The target is a bacterial protein annotated as a mobile element protein. Its site consists mostly of beta strands, which offer hydrophobic side chains to pack against and backbone groups for hydrogen bonding.

Target sequence: MIGELTEIEIIAVNLSIRELRRLKAQFGGRRWRKLKGVGLVQFPNGEIRKAELHWYESHGIGRRKMKVKRVLD

Starting nanobody (VHH): QVQLVETGGGLVQPGGSLRLSCTASGFTIINYDMRWVRQAPGKGLEWLSGISAGSGTTTYADSVKGRFTISRDNAKNTLYLQMNSLQPDDTAVYFCAAELSVPLIGGGDVVLKEYWGQGTQVTVSS

Co-folded model of the target and the binder:
């Protein structure tokens, strides 16, 4: 099961009015939450690195705006 | 050392045209998804147009389709926005932005880098 996200945590359930407005404008949906986790990311030089990732999720929409927060290895 | 610098803004009459430029330093724009975004006074950010990394596929918001044209010159490391038929409600600060997305193993993409310029003012007024 290579490539599955691990160490998943909800880091915000009550987003600011501005964040909610942006997410709804871009993707629709309701009740957006912010999460973090750990995954493997392929960098442009070809290296695969372990990274902390942050993203948003909403039921029926899925994961959106996933970003590398920091490299862990 | 990474920088995006917008130029070409100014005052223009309704119906007029402007060409904005965005020159990048510290990275190569062909590897990034590039976009133009504007912010009118007292408003949030409005995405206008994008050009994809590599292939150069262009996209436009309905509000500017047919009037604005995004392009890039990879040799000059510069992104452009040609704006025609400008109207007063096009008055805004215009930003260029760059986004590098990379694959997540297991599926999907993640944003690795995101850069923004400082913006250039466009004012459309009689």
């Amino acid at each position: 099961m290579i490539g599955e996200l691990t160490e998943i945590e909800i880091i915000a359930v009550n987003l600011s009015i501005r964040e909610l407005r942006r997410l709804k404008a871009q993707f629709g949906g309701r009740r957006w939450r912010k999460l973090k986790g750990v995954g493997l990311v392929q960098f442009p030089n070809g290296e695969i690195r372990k990274a902390e990732l942050h993203w948003y999720e909403s039921h029926g929409i899925g994961r959106r705006k996933m970003k590398v927060k920091r490299v862990l290895d | 050392q990474v920088q995006l610098v917008e130029t070409g803004g100014g005052l223009v009459q309704p119906g007029g045209s402007l060409r904005l430029s965005c020159t990048a330093s510290g990275f190569t724009i062909i590897n990034y998804d590039m976009r133009w975004v504007r912010q009118a006074p007292g408003k949030g950010l409005e995405w206008l147009s994008g050009i994809s990394a590599g292939s150069g596929t262009t996209t436009y918001a309905d509000s500017v389709k047919g009037r604005f044209t995004i392009s890039r010159d990879n040799a000059k490391n510069t992104l452009y926005l040609q704006m025609n038929s400008l109207q007063p409600d096009d008055t805004a600060v215009y930003f260029c932005a760059a986004e590098l997305s990379v694959p997540l193993i297991g599926g999907g993409d993640v944003v690795l880098k995101e850069y923004w310029g400082q913006g250039t003012q466009v004012t459309v007024s009689s």

Every structure and binding outcome here comes from prediction, and none has been measured. Numbering is sequential along each chain and follows no antibody scheme. Residues numbered 100 or above belong to the binder, and lower numbers to the target unless stated otherwise.

The starting design, our first lead, engages the target through CDR3. Binder P103 and I105 form backbone hydrogen bonds with target Q42 and L40, respectively, while V111 does so with M66 and V68. Binder V102, L104, V110 and L112 cover largely hydrophobic surface, and E114 forms a salt bridge with target K67. Each design is built on the current lead and compared with it.

## Design 1: P103R

P103R is expected to make little difference. Like proline, arginine rests against target Q42 and hydrogen-bonds to it through the backbone, which may explain the tolerance. Nearby contacts shift, with binder V102 trading target P44 for F43 and L104 reaching E4 and L53. The starting design remains the current lead.

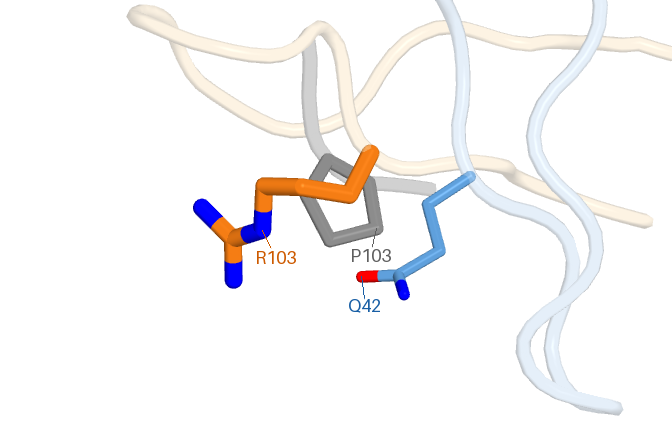
P103R beside target Q42, with the old side chain in gray, the new one in orange and the target in blue. In every panel, a dashed line is a polar contact in that particular model; a bond that most other predictions lack is treated as absent in the text.

## Design 2: L104W

L104W is expected to hurt binding and is not kept. Leucine fits against target L5, G39 and M66, whereas the tryptophan variant cannot be placed reliably. Both side chains are hydrophobic, so the large, rigid ring may simply be the wrong shape for this spot.

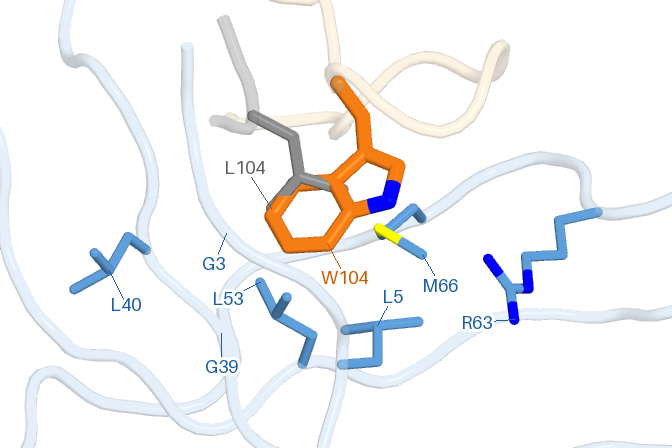
L104W among target residues including L5, G39, L53 and M66.

## Design 3: L100Y+V102K

Together, L100Y+V102K are expected to hurt badly, and both are dropped. In the current lead, L100 only grazes target P44, while V102 sits against V41 and P44. The variant has no dependable pose. A charged lysine on that nonpolar patch is a plausible cause, but its effect cannot be separated from the tyrosine's.

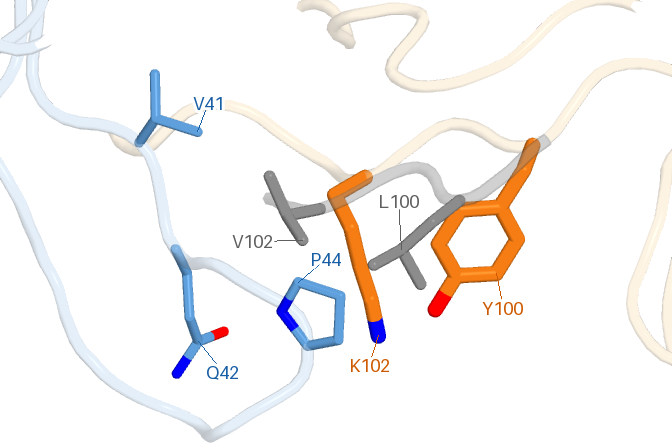
L100Y+V102K with target V41, Q42 and P44.

## Design 4: L104N+L112F

L104N+L112F is also expected to hurt greatly, leaving the current lead unchanged. Binder L104 normally meets target L5, G39 and M66, and L112 meets F43 and V68. After the substitutions, the binding arrangement is uncertain. Short, polar asparagine may replace leucine's packing poorly, although the phenylalanine could contribute too.

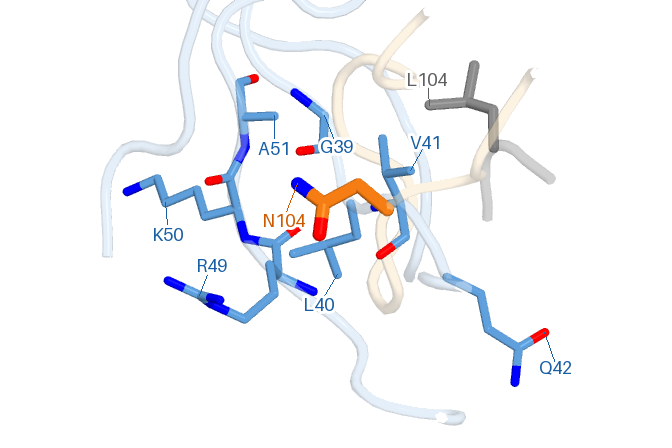
L104N, laid onto the earlier design's pose, near target G39, L40, V41 and Q42.

## Design 5: S101L

S101L is expected to help, and this design becomes the current lead. Neither serine nor leucine makes a steady contact with the target, so the contacts do not explain the gain. An effect on the shape of CDR3 is one possibility.

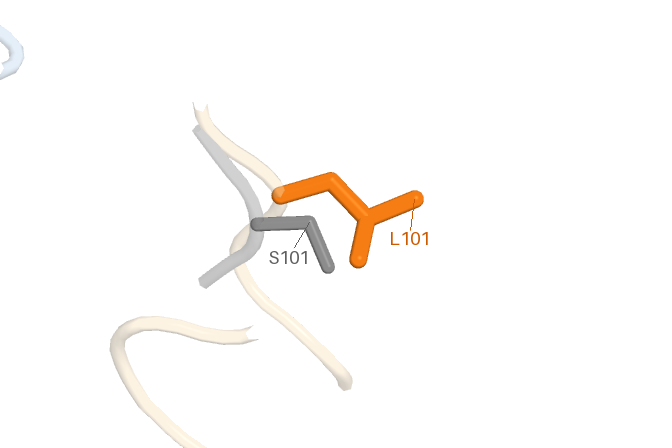
S101L, with no target residue close enough to be drawn.

## Design 6: G106H+V111E

The pair G106H+V111E is expected to hurt severely and is discarded. Binder G106 lightly brushes target G3, while V111 bonds to the backbone of M66 and V68 and leans on K67. Glutamate might look like a natural partner for that lysine, yet no reliable pose emerges. It may support the backbone pairing less well than valine, or the loop may need glycine's flexibility at 106.

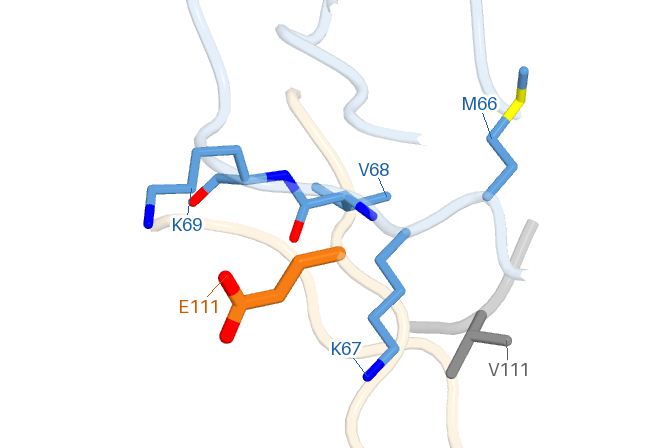
V111E, laid onto the earlier design's pose, with target M66, K67, V68 and K69.

## Design 7: L100F+E114W

L100F+E114W is expected to hurt a great deal, so the current lead stands. Binder L100 has only marginal contact with target P44, but E114 pairs its charge with K67. Tryptophan cannot form that salt bridge. The lost charge or the added aromatic bulk could be responsible, and the variant's placement is too uncertain to tell.

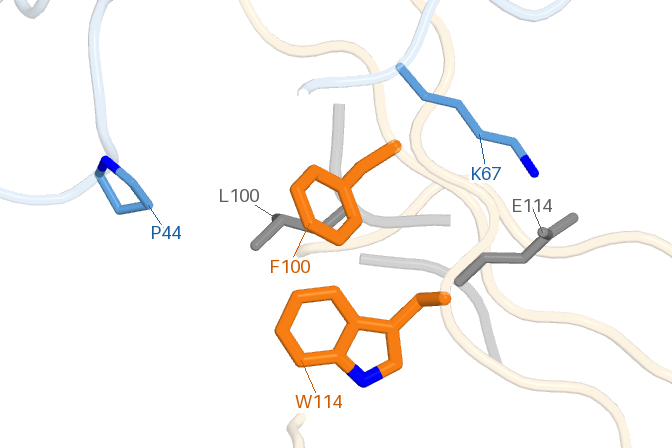
L100F+E114W, laid onto the earlier design's pose, with target P44 and K67.

## Design 8: P103L+L112I

Combining P103L+L112I is expected to hurt sharply, and neither is retained. Beforehand, P103 bonds to the backbone of target Q42, and L112 lies against F43, P44 and V68. Afterward, the binder has no clear position. Isoleucine branches closer to the backbone than leucine and may fit this patch differently, but leucine at 103 has not been tested alone.

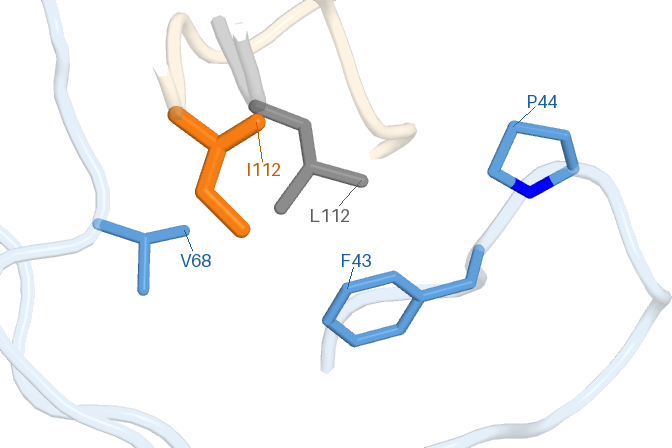
L112I with target F43, P44 and V68.

## Design 9: I105P+L112I

I105P+L112I is expected to hurt heavily and is set aside. Binder I105 touches target G3, L40 and I48 and hydrogen-bonds to the L40 backbone. Proline lacks a backbone NH and could disrupt that pairing, though there is no trustworthy pose to confirm it. L112I again alters the side chain facing target F43 and V68, so the blame may be shared.

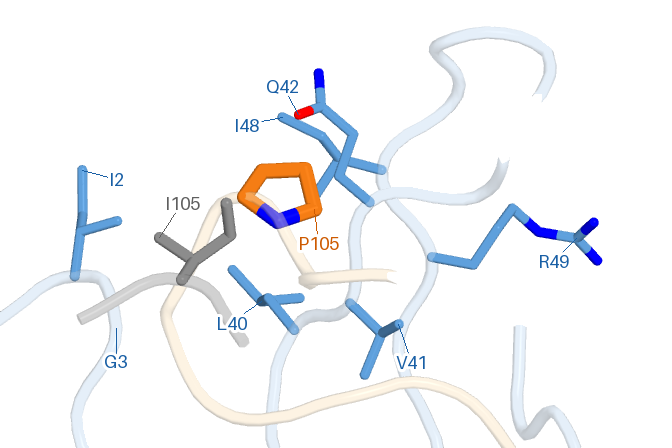
I105P, laid onto the earlier design's pose, near target G3, L40 and I48.

## Design 10: P103R+V111P

P103R+V111P is expected to help greatly, and both join S101L in the current lead. R103 preserves the backbone bond to target Q42. P111 gives up valine's bond to M66 but keeps the bond to V68 and the packing against K67. Elsewhere, binder V102 exchanges P44 for Q42 and F43, L104 gains L53, and I105 loses I48.

Because P103R alone changes little in the starting design, V111P is the likelier source of the gain, although the substitutions may cooperate. Proline restricts the backbone and may hold the loop in a shape suited to the target, outweighing the lost hydrogen bond.

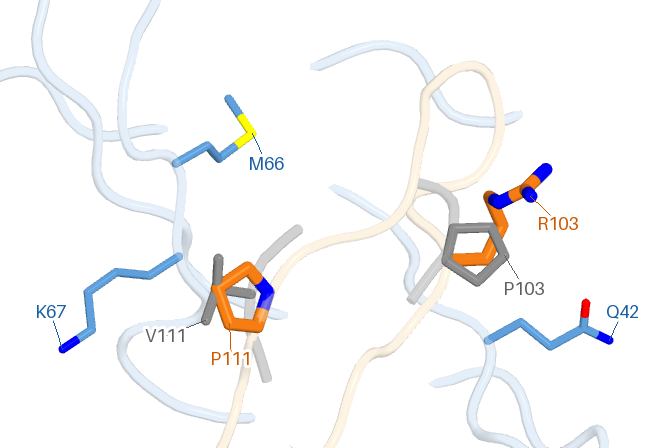
P103R+V111P with target Q42, M66 and K67.

## Design 11: V102I+R103H

V102I+R103H is expected to hurt badly and is not carried forward. Isoleucine keeps valine's contacts with target V41 and F43 and reaches V68 in place of Q42. Histidine retains the backbone bond to Q42, while binder V110 loses contact with K67. These modest shifts do not readily explain so large a penalty.

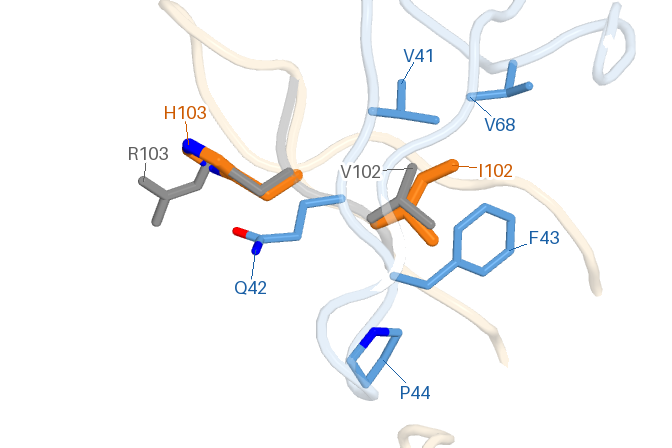
V102I+R103H with target V41, Q42, F43, P44 and V68.

## Design 12: I105H+V110L

The substitutions I105H+V110L are expected to hurt severely, and the current lead stays. There, I105 rests on target I2, G3 and L40 while bonding to the L40 backbone, and V110 nestles against L53, M66 and K67. The variant cannot be positioned with confidence. Histidine may be too polar for the first patch, or leucine too long for the second.

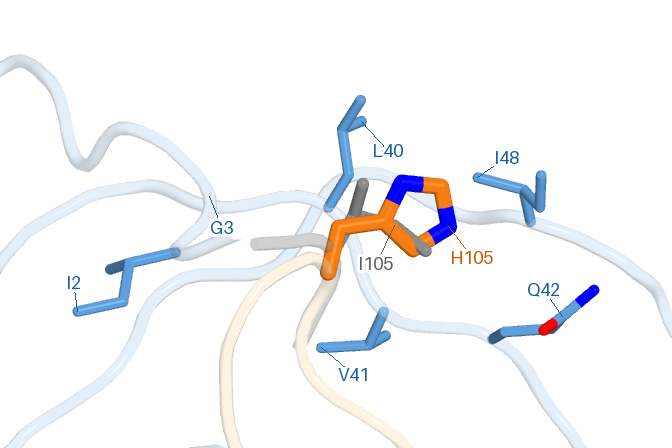
I105H among target residues including I2, G3, L40 and I48.

## Design 13: R103G+L112E

R103G+L112E is expected to hurt, so it is dropped. Glycine maintains the backbone bond to target Q42, and glutamate still lies against F43 and V68, though binder V102 loses its Q42 contact. Similar contacts can hide different energetics: placing a charge against nonpolar groups usually carries a cost, and glycine may loosen the loop.

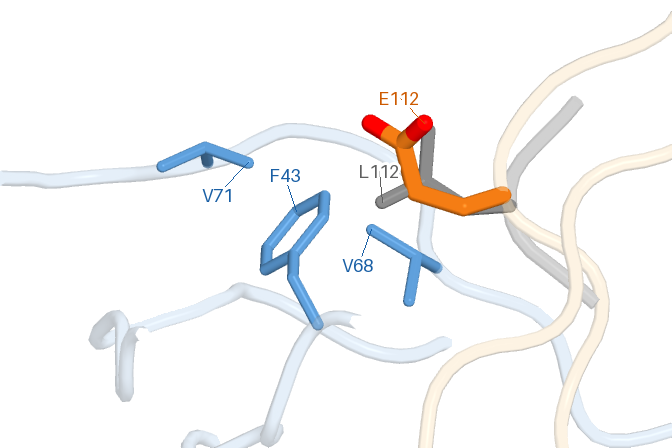
L112E with target F43, V68 and V71.

## Design 14: L101E+G106L

L101E+G106L is expected to hurt greatly and does not replace the current lead. Binder L101 merely skims target P44, as G106 does I2 and G3, and the variant's pose is unresolved. Such light contacts explain little. Both designs that replace G106 fare poorly, hinting that the loop needs glycine, but each carries another substitution.

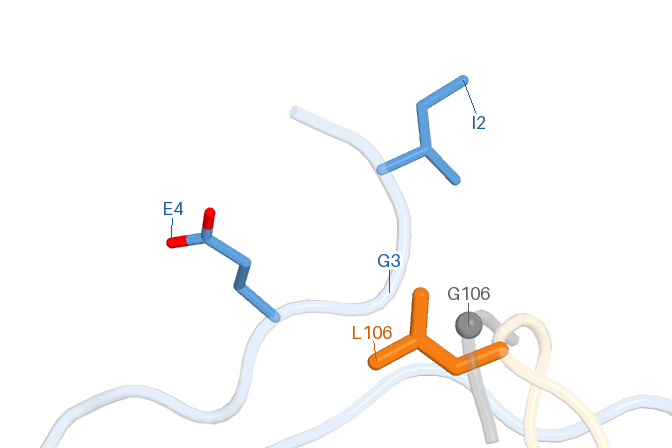
G106L with target I2, G3 and E4.

## Design 15: L101F+L112Y

L101F+L112Y is expected to help, and both enter the current lead. Tyrosine keeps leucine's contacts with target F43 and V68 and extends to V71. Phenylalanine at 101, like leucine, hardly reaches P44, and binder V102 loses its Q42 contact. Wider coverage of the hydrophobic patch by Y112 is a reasonable explanation, but design 5 shows that position 101 can matter without steady contact.

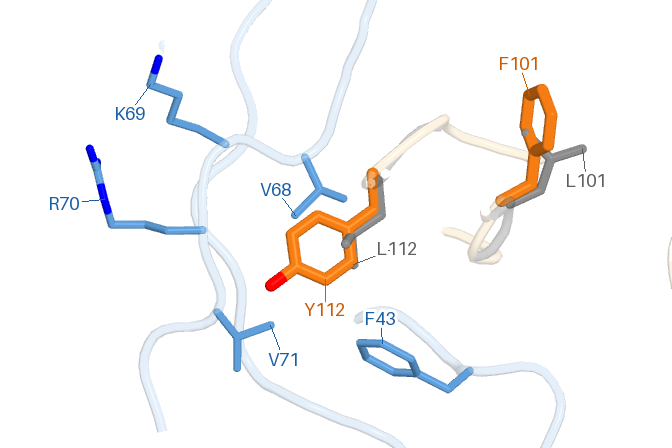
L101F+L112Y with target residues including F43, V68 and V71.

## Design 16: I105T+V110D

I105T+V110D is expected to hurt heavily, and neither substitution is kept. In the current lead, I105 packs against target L40 and bonds to its backbone, while V110 contacts L53, M66 and K67. No convincing pose emerges for the variant. Both substitutions make packing residues more polar, which probably costs more than aspartate could gain from the nearby lysine.

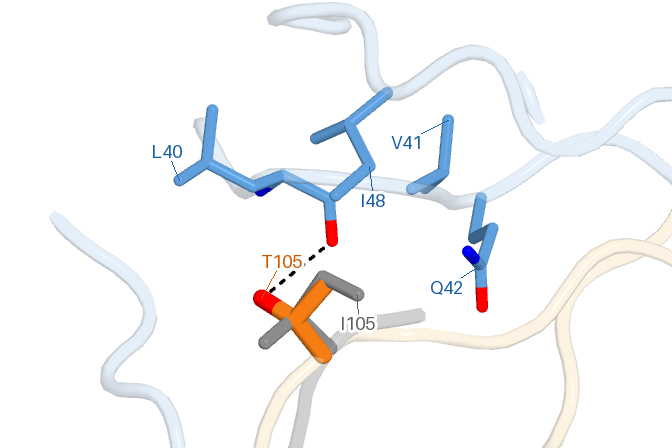
I105T with target L40, V41, Q42 and I48.

## What the target wants

The best design overall is design 15, which carries S101F+P103R+V111P+L112Y relative to the start. It is predicted to bind far better than the starting design, with a confidently modelled interface.

Final sequence: QVQLVETGGGLVQPGGSLRLSCTASGFTIINYDMRWVRQAPGKGLEWLSGISAGSGTTTYADSVKGRFTISRDNAKNTLYLQMNSLQPDDTAVYFCAAELFVRLIGGGDVPYKEYWGQGTQVTVSS

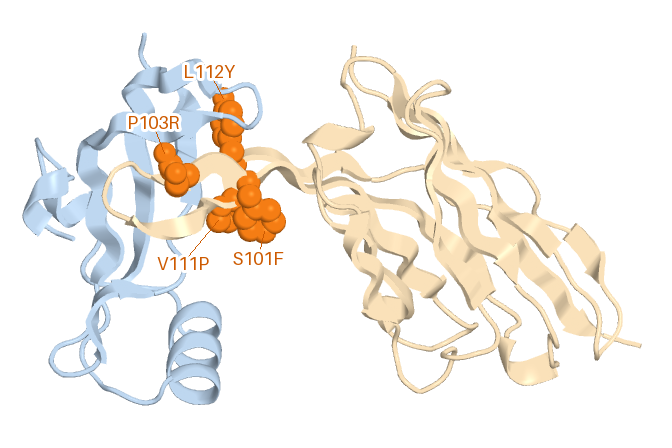
The whole final complex, with the target in pale blue, the binder in pale orange and side chains that differ from the start as orange spheres.

The predictions favor a CDR3 that pairs its backbone with the target's strands: binder 103 with Q42, 105 with L40 and 111 with V68. Position 103 accepts proline or arginine, while proline appears preferable at 111.

Around those bonds, they favor closely fitting hydrophobic side chains: V102 on target V41 and F43, L104 on L5, G39 and L53, I105 on L40, and V110 on L53, M66 and K67. Tyrosine at 112, favored together with phenylalanine at 101, spans F43, V68 and V71. Binder L100 adds packing on F43 and P44, and the binder's CDR1 residue N31 also meets P44.

The predictions argue against tryptophan at 104. Less certainly, because the evidence comes from paired substitutions, they disfavor charged or small polar residues at the packing positions, proline or histidine at 105, isoleucine at 112, and replacing G106 or E114. Even conservative swaps at 102 and 110 deserve caution, since shape appears to matter alongside hydrophobicity.